A helical minibinder against an Fe-S oxidoreductase

The binder covers a largely polar surface of an Fe-S oxidoreductase, formed by two helical stretches and neighbouring loops. Basic side chains line much of the helical part, while one loop presents an acidic cluster.

Target sequence: MPPINFKKFKAEFEQKRQSYRSYITKLENNIPRGIDNITAETDKEVWKEIDCLSCANCCKKMTPTFTSQDIKRIASHLRVSPKAFKEKWLKQEKGETDWVNVSQPCQFLDLKTNMCTIYEVRPADCAGFPHLAKKKAVDYLHIHKQNIEYCPATLKFVELLKERVKV

Starting binder sequence: MTRERLMRRYRRLDNRFYRILTIYRRNNGKLSEEEQKEKSEIDELEDEIEEGSEDLEELVERLRRKMASLLRRILR

Predicted complex (target, then binder):
Amino acid sequence: MPPINFKKFKAEFEQKRQSYRSYITKLENNIPRGIDNITAETDKEVWKEIDCLSCANCCKKMTPTFTSQDIKRIASHLRVSPKAFKEKWLKQEKGETDWVNVSQPCQFLDLKTNMCTIYEVRPADCAGFPHLAKKKAVDYLHIHKQNIEYCPATLKFVELLKERVKV
Amino acid sequence: MTRERLMRRYRRLDNRFYRILTIYRRNNGKLSEEEQKEKSEIDELEDEIEEGSEDLEELVERLRRKMASLLRRILR
Repeated sequence: MPPINFKKFKAEFEQKRQSYRSYITKLENNIPRGIDNITAETDKEVWKEIDCLSCANCCKKMTPTFTSQDIKRIASHLRVSPKAFKEKWLKQEKGETDWVNVSQPCQFLDLKTNMCTIYEVRPADCAGFPHLAKKKAVDYLHIHKQNIEYCPATLKFVELLKERVKV
Repeated sequence: MTRERLMRRYRRLDNRFYRILTIYRRNNGKLSEEEQKEKSEIDELEDEIEEGSEDLEELVERLRRKMASLLRRILR
């Protein structure tokens, strides 16, 4: 597969951001019949064209949430206590209950290899990202609306969806 | 508050709002015409925040209030 052209991706996002956001908003407000089958087929088509392992833009630009289960699993993998893991690797903003990355780019991204150093135990948020093929499209439309800025796969997904489902 | 922190706060508010709205709609909830107008105002604020306004802190606080108001109404 060809590598991701981020200059082209950013230009395409900026050109299309308002129309794609408007399209998703219209879908959110009136879900068409049969959309789940269409999103499932569209997801398969996106992955024929895009390789997320070569991209890593989400690791560079986003702040995934770490659940208690994520923290326990990752801490066990790293052979530290959950408390020590949180104190060293995560932060919790004032007034918030969620634990997120201590830094951007993500502290677990190896910039030389473009790979996650905890890939096998990465948070559920990262493992499921970009959440294209979900059984109920209605549960994930707002996530796609946010992710078109960062994720070439999501931008392509919305492009194809817009061609297949008119609002 | 820095722009980066404000955008994270915005995204958390947005994600929470849509999680609740999704549950409401899944349980056969529908927005009235007035509620849909309020939702459209929320959509416009979201777009304004995404465009990088200099008044980001005020916009995020206004978004929070509008989302809270709509949720309070639909969850009664």

The binder has three helices. The first runs from the target's acidic loop (E93, E96, D98) past its Q146 and H142 to its D139, the second faces target R17, R21 and K145, and the third makes no lasting contact. All structures and binding effects here are computed, not measured, and may be mistaken. Each mutant is made from, and compared with, the best design so far, the incumbent. Residues are the binder's unless marked as the target's.

1. R8K+K39R swaps two basic residues. R8, on helix 1, lies against target T63 and pairs with target E93, while K39, on helix 2, grazes target E28 and N29. Computed binding goes down sharply. The mutant cannot be placed reliably, so the cause is unclear, but conserving charge is evidently not enough.

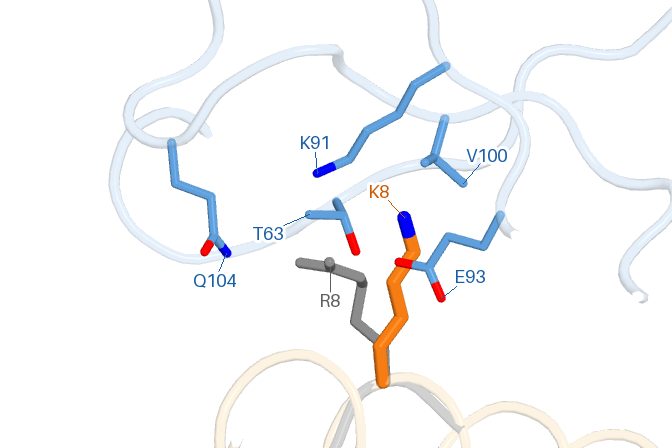
R8K overlaid on the earlier pose near target T63, K91 and E93, with the old side chain gray, the new one orange and target residues blue. Only one of the repeated predictions is pictured each time, with dashes for its possible hydrogen bonds; the text goes by what most predictions agree on, which may be fewer bonds.

2. K39E reverses the charge on the lysine that skirts target E28 and N29. It is predicted to be severely deleterious. No dependable pose emerges. Repulsion from target E28 is plausible, though it would not account for the preceding mutant, which keeps a positive charge here.

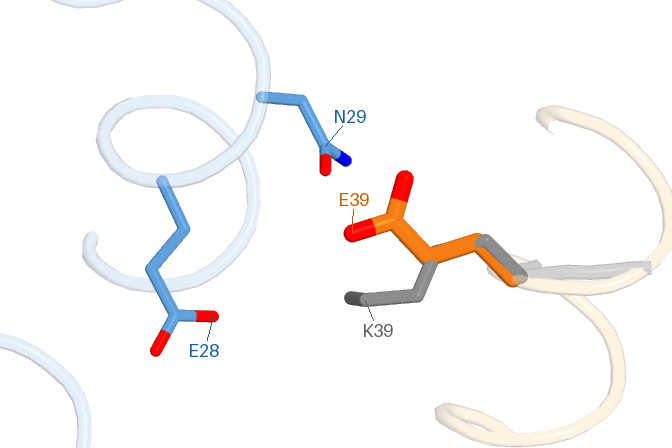
K39E overlaid on the earlier pose, beside target E28 and N29.

3. K39H+E46P changes the same lysine and the helix 2 glutamate that pairs with target K145. This is a far poorer predicted binder, again without a settled placement. Proline cannot make that salt bridge and may disrupt the helix, but its effect cannot be separated from the histidine's.

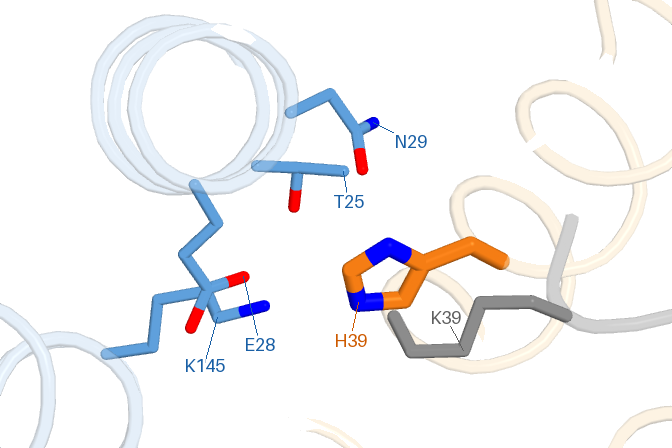
K39H, with target T25, E28, N29 and K145.

4. R5E+M67Q alters an arginine on helix 1 that brushes target E93 and a methionine on helix 3, off the interface. The pair is predicted to be beneficial and becomes the incumbent. Neither new residue holds a steady contact, and R11 packing on target Y150 and the D14 hydrogen bond to target Q146 are lost. The contacts do not explain the gain.

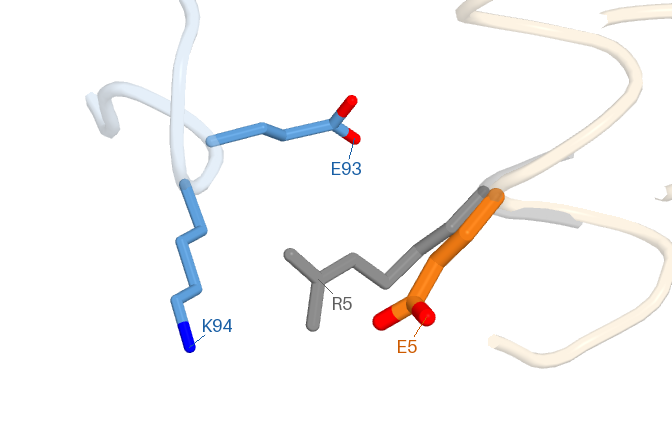
R5E near target E93 and K94.

5. R11Q+R26Y replaces helix 1 arginines that hydrogen-bond to target Y150 and pair with target D139, respectively. The combination is predicted to be very damaging, and the binder's position becomes uncertain. Losing the salt bridge is a reasonable suspect, although either mutation could be responsible.

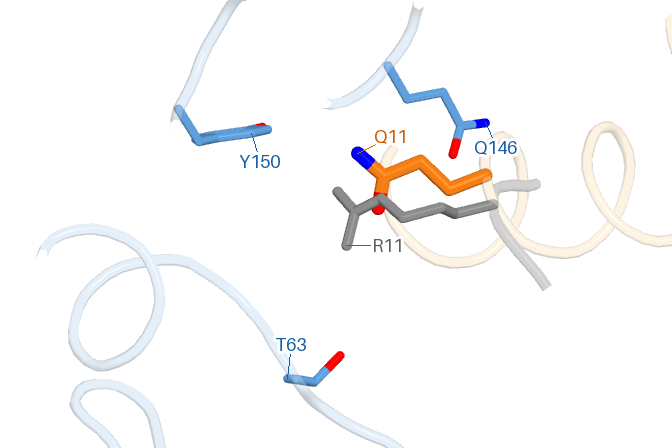
R11Q, with target T63, Q146 and Y150.

6. R8A+D47T shortens the partner of target E93 and changes the helix 2 aspartate paired with target R21. Computed binding goes down. Neither replacement keeps hold of the target, and the binder shifts. A new bridge from R25 to target D139 apparently cannot make up for the lost pairings.

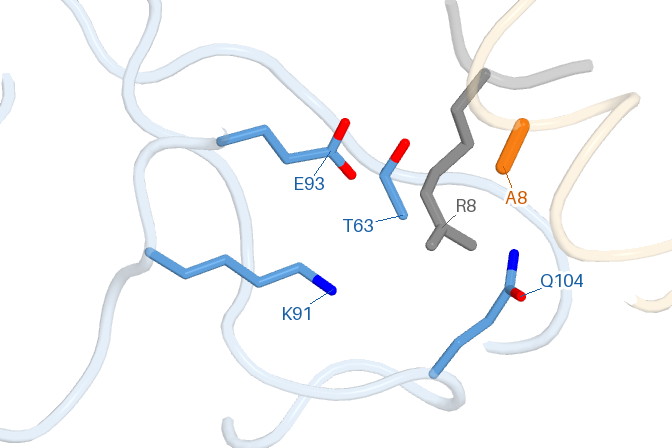
R8A among target T63, K91, E93 and Q104.

7. R12L+E50R changes an arginine at the fringe of target E96, D98 and V100, and a helix 2 glutamate that lies along target R21 and pairs with it. The mutant is a poorer predicted binder. L12 rests on target E96, while R50 crowds target R21 and K145, and D47 loses its bridge to target R21. Positive charge probably suits this basic patch badly, though the leucine may contribute.

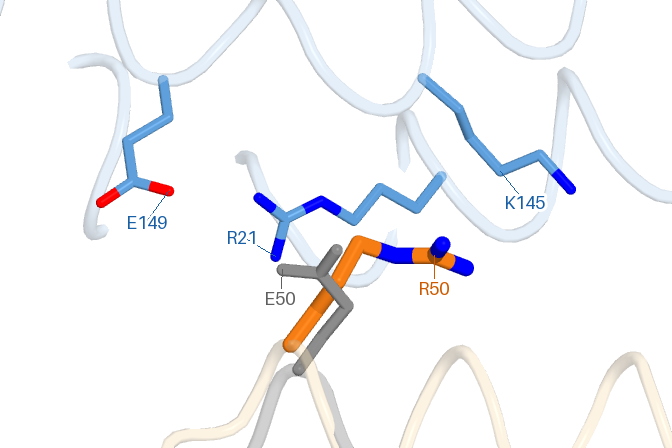
E50R, with target R21, K145 and E149.

8. N15D+T22N modifies the middle of helix 1, where N15 glances off target Q146 and T22 sits against target D139. It is predicted to be strongly advantageous and takes over as incumbent. D15 hydrogen-bonds to target H142, and N22 to the target's V138 backbone and D139. D14 regains target Q146, and D47 pairs with target K145. Short polar side chains seem to fit well here, but the credit belongs to the pair.

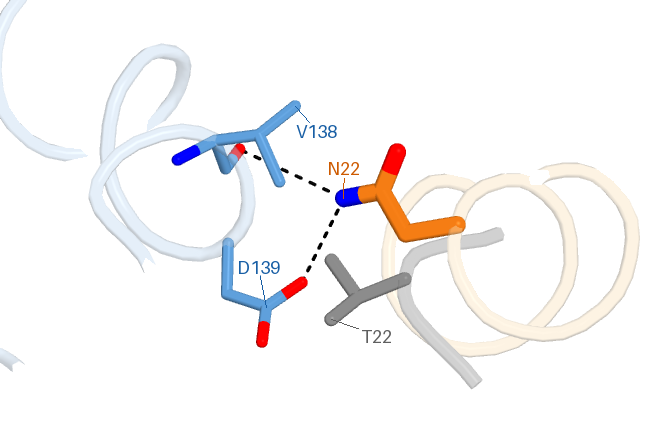
T22N beside target V138 and D139.

9. R8E+D15K reverses the charges that engage target E93 and H142. The mutations are predicted to be very harmful. The binder shifts: E8 hydrogen-bonds to target T63, K15 turns to target T65 and D125, and R12 lets go of target E96. The new polar contacts seem a poor exchange for the old arrangement.

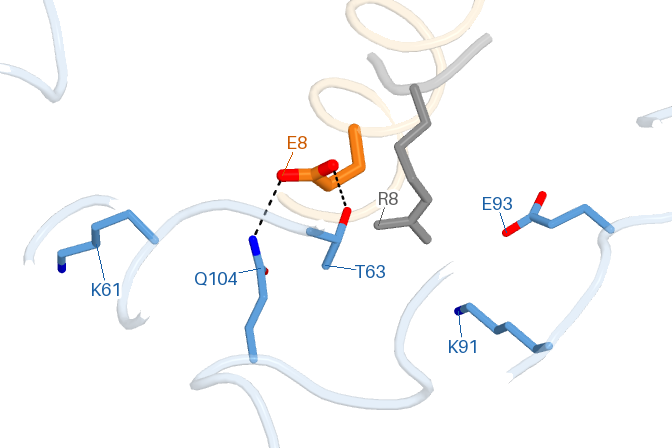
R8E, with target K61, T63, K91, E93 and Q104.

10. E46K+E51K puts lysines on helix 2, where E46 pairs with target K145 and E51 lightly contacts target R17, Q18 and R21. Computed binding goes down steeply. No reliable pose is found, most likely because the added positive charges face an already basic surface.

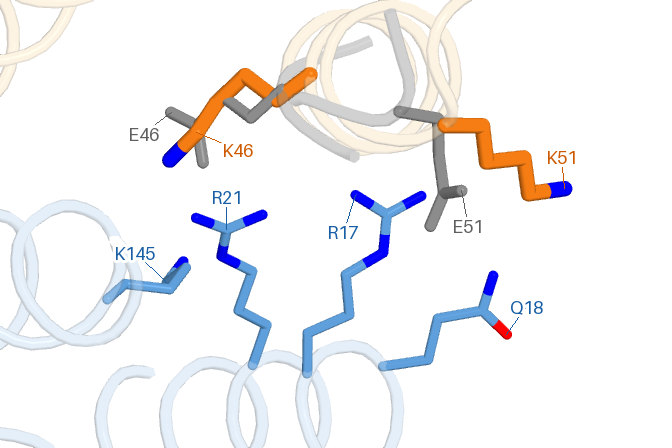
E51K and E46K, with target R17, Q18, R21 and K145.

11. R8E+D43L changes the arginine paired with target E93 and a helix 2 aspartate that contacts target T25 and hydrogen-bonds to target N29, close to target E28. The result is a much poorer predicted binder. E8 again finds target T63, and L43 keeps only the packing on target T25. The bridges from R12 to target E96 and D47 to target K145 disappear. Both R8E mutants loosen R12, suggesting that the arginines hold the acidic loop together.

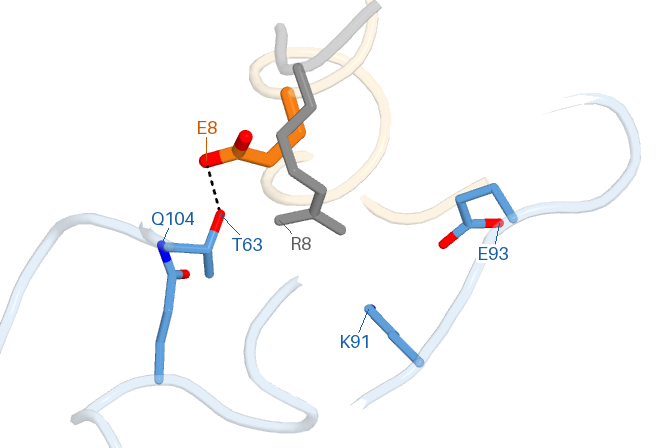
R8E near target T63, K91, E93 and Q104.

12. D14R replaces the helix 1 aspartate hydrogen-bonded to target Q146. It is predicted to be highly deleterious. The binder adopts a different pose, with R14 paired to target E149 but close to target R21. A long cation may not be accommodated in the original arrangement.

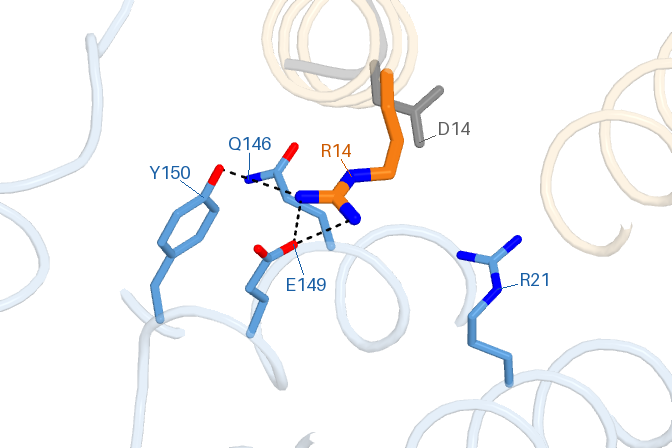
D14R, with the old binder overlaid on the new pose, near target R21, Q146, E149 and Y150.

13. E5R+N22T restores two starting residues. In the incumbent, E5 lies against the like-charged target E93, and N22 hydrogen-bonds to target V138 and D139. The pair is predicted to be neutral, and the incumbent stays. R5 bridges to target E93 and E96, while T22 makes only faint contact. The effects may cancel, or the earlier gains may owe more to Q67 and D15.

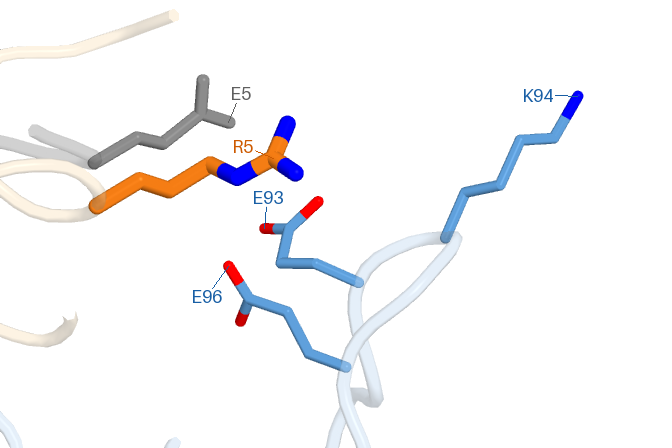
E5R, with target E93, K94 and E96.

14. R8K+Q36S changes the arginine lying against and paired with target E93, and a helix 2 glutamine just within reach of target N29. This is predicted to be harmful. K8 keeps the salt bridge but not the packing, and S36 makes no stable contact. R12 loses target D98, and D47 loses target K145. Arginine's broad, flat tip may matter beyond its charge, although Q36S confounds the comparison.

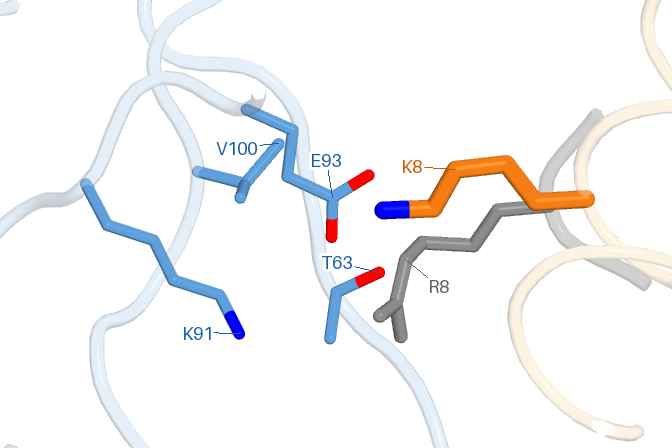
R8K among target T63, K91, E93 and V100.

15. E57R reverses a charge on helix 3 that has no lasting target contact. It is predicted to be tolerated, with no real gain, and is not kept. The arginine also stays clear of the target, which probably explains the indifference.

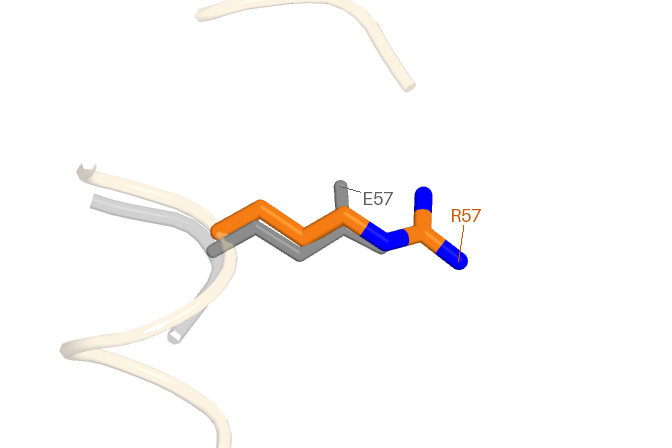
E57R, with no target residue near enough to draw.

16. D14Q puts an amide in place of the aspartate hydrogen-bonded to target Q146. It is predicted to be helpful and becomes the incumbent. Q14 only grazes target H142 and Q146, but E51 gains a bridge to target R17, while E50 makes a backbone hydrogen bond to target R21 and is no longer close to target E149. The benefit may be indirect, with a neutral residue letting helix 2 settle better than either aspartate or arginine does.

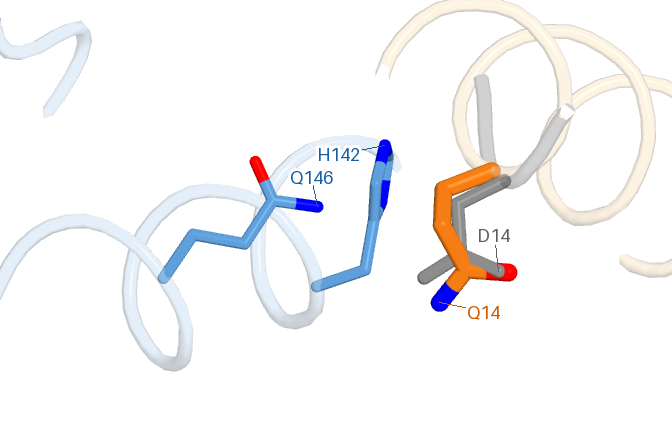
D14Q beside target H142 and Q146.

17. E34A+E41A trims helix 2 glutamates that have no steady hold on the target. Computed binding is essentially unchanged, and the incumbent remains. The alanines also stay off the interface, and the loss of the bridge from D47 to target K145 carries no evident cost.

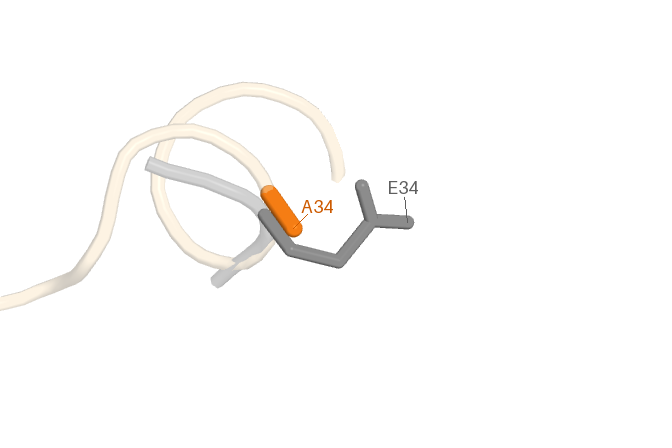
E34A, with no target residue in drawing range.

18. R3E+R76Q replaces arginines at opposite ends of the binder, neither engaging the target. The pair is predicted to be harmless but brings no advantage, and is not adopted. The new residues likewise make no lasting contact, presumably leaving the interface much as it was.

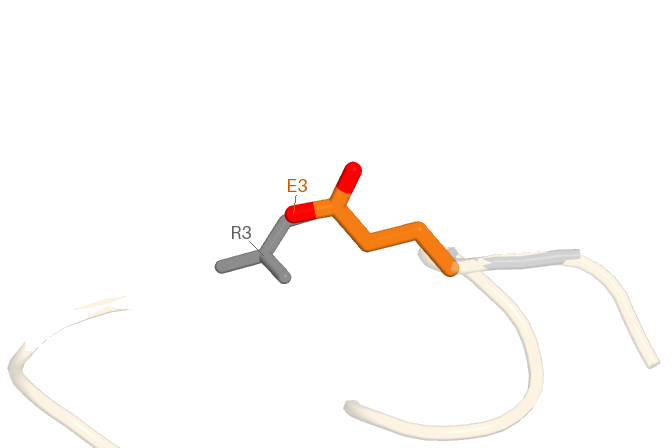
R3E, with no target residue close enough to show.

The best design is mutant 16, carrying R5E+D14Q+N15D+T22N+M67Q. It is a far better predicted binder than the start, and its interface is modelled with confidence.

Final binder sequence: MTREELMRRYRRLQDRFYRILNIYRRNNGKLSEEEQKEKSEIDELEDEIEEGSEDLEELVERLRRKQASLLRRILR

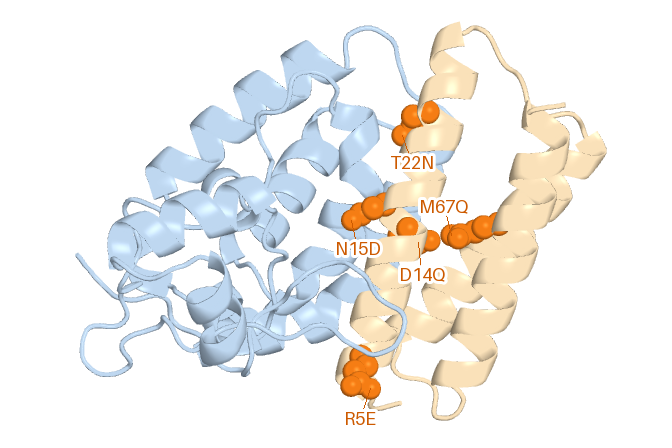
The final complex, with the target pale blue, the binder pale orange and side chains that differ from the start as orange spheres.

The predictions favor a binder whose charges complement each patch of the target. On helix 1, that means arginines at 8 and 12 for the target's E93, E96 and D98, and at 26 for its D139. Between them, the preferred combination is neutral glutamine at 14, aspartate at 15 for target H142, and asparagine at 22 for target V138 and D139, though threonine serves there when position 5 is arginine. On helix 2, they favor lysine at 39 opposite target E28, aspartate at 43 for target N29, and acids at 46, 47, 50 and 51 for target R17, R21 and K145.

Most of these preferences come from paired mutations; those at 14 and 39 have direct support from single ones. Positions 3, 34, 41, 57 and 76 appear permissive. The predictions argue against arginine at 14, glutamate at 39, replacing R8 even with lysine, and putting proline or positive charge into the acidic face of helix 2.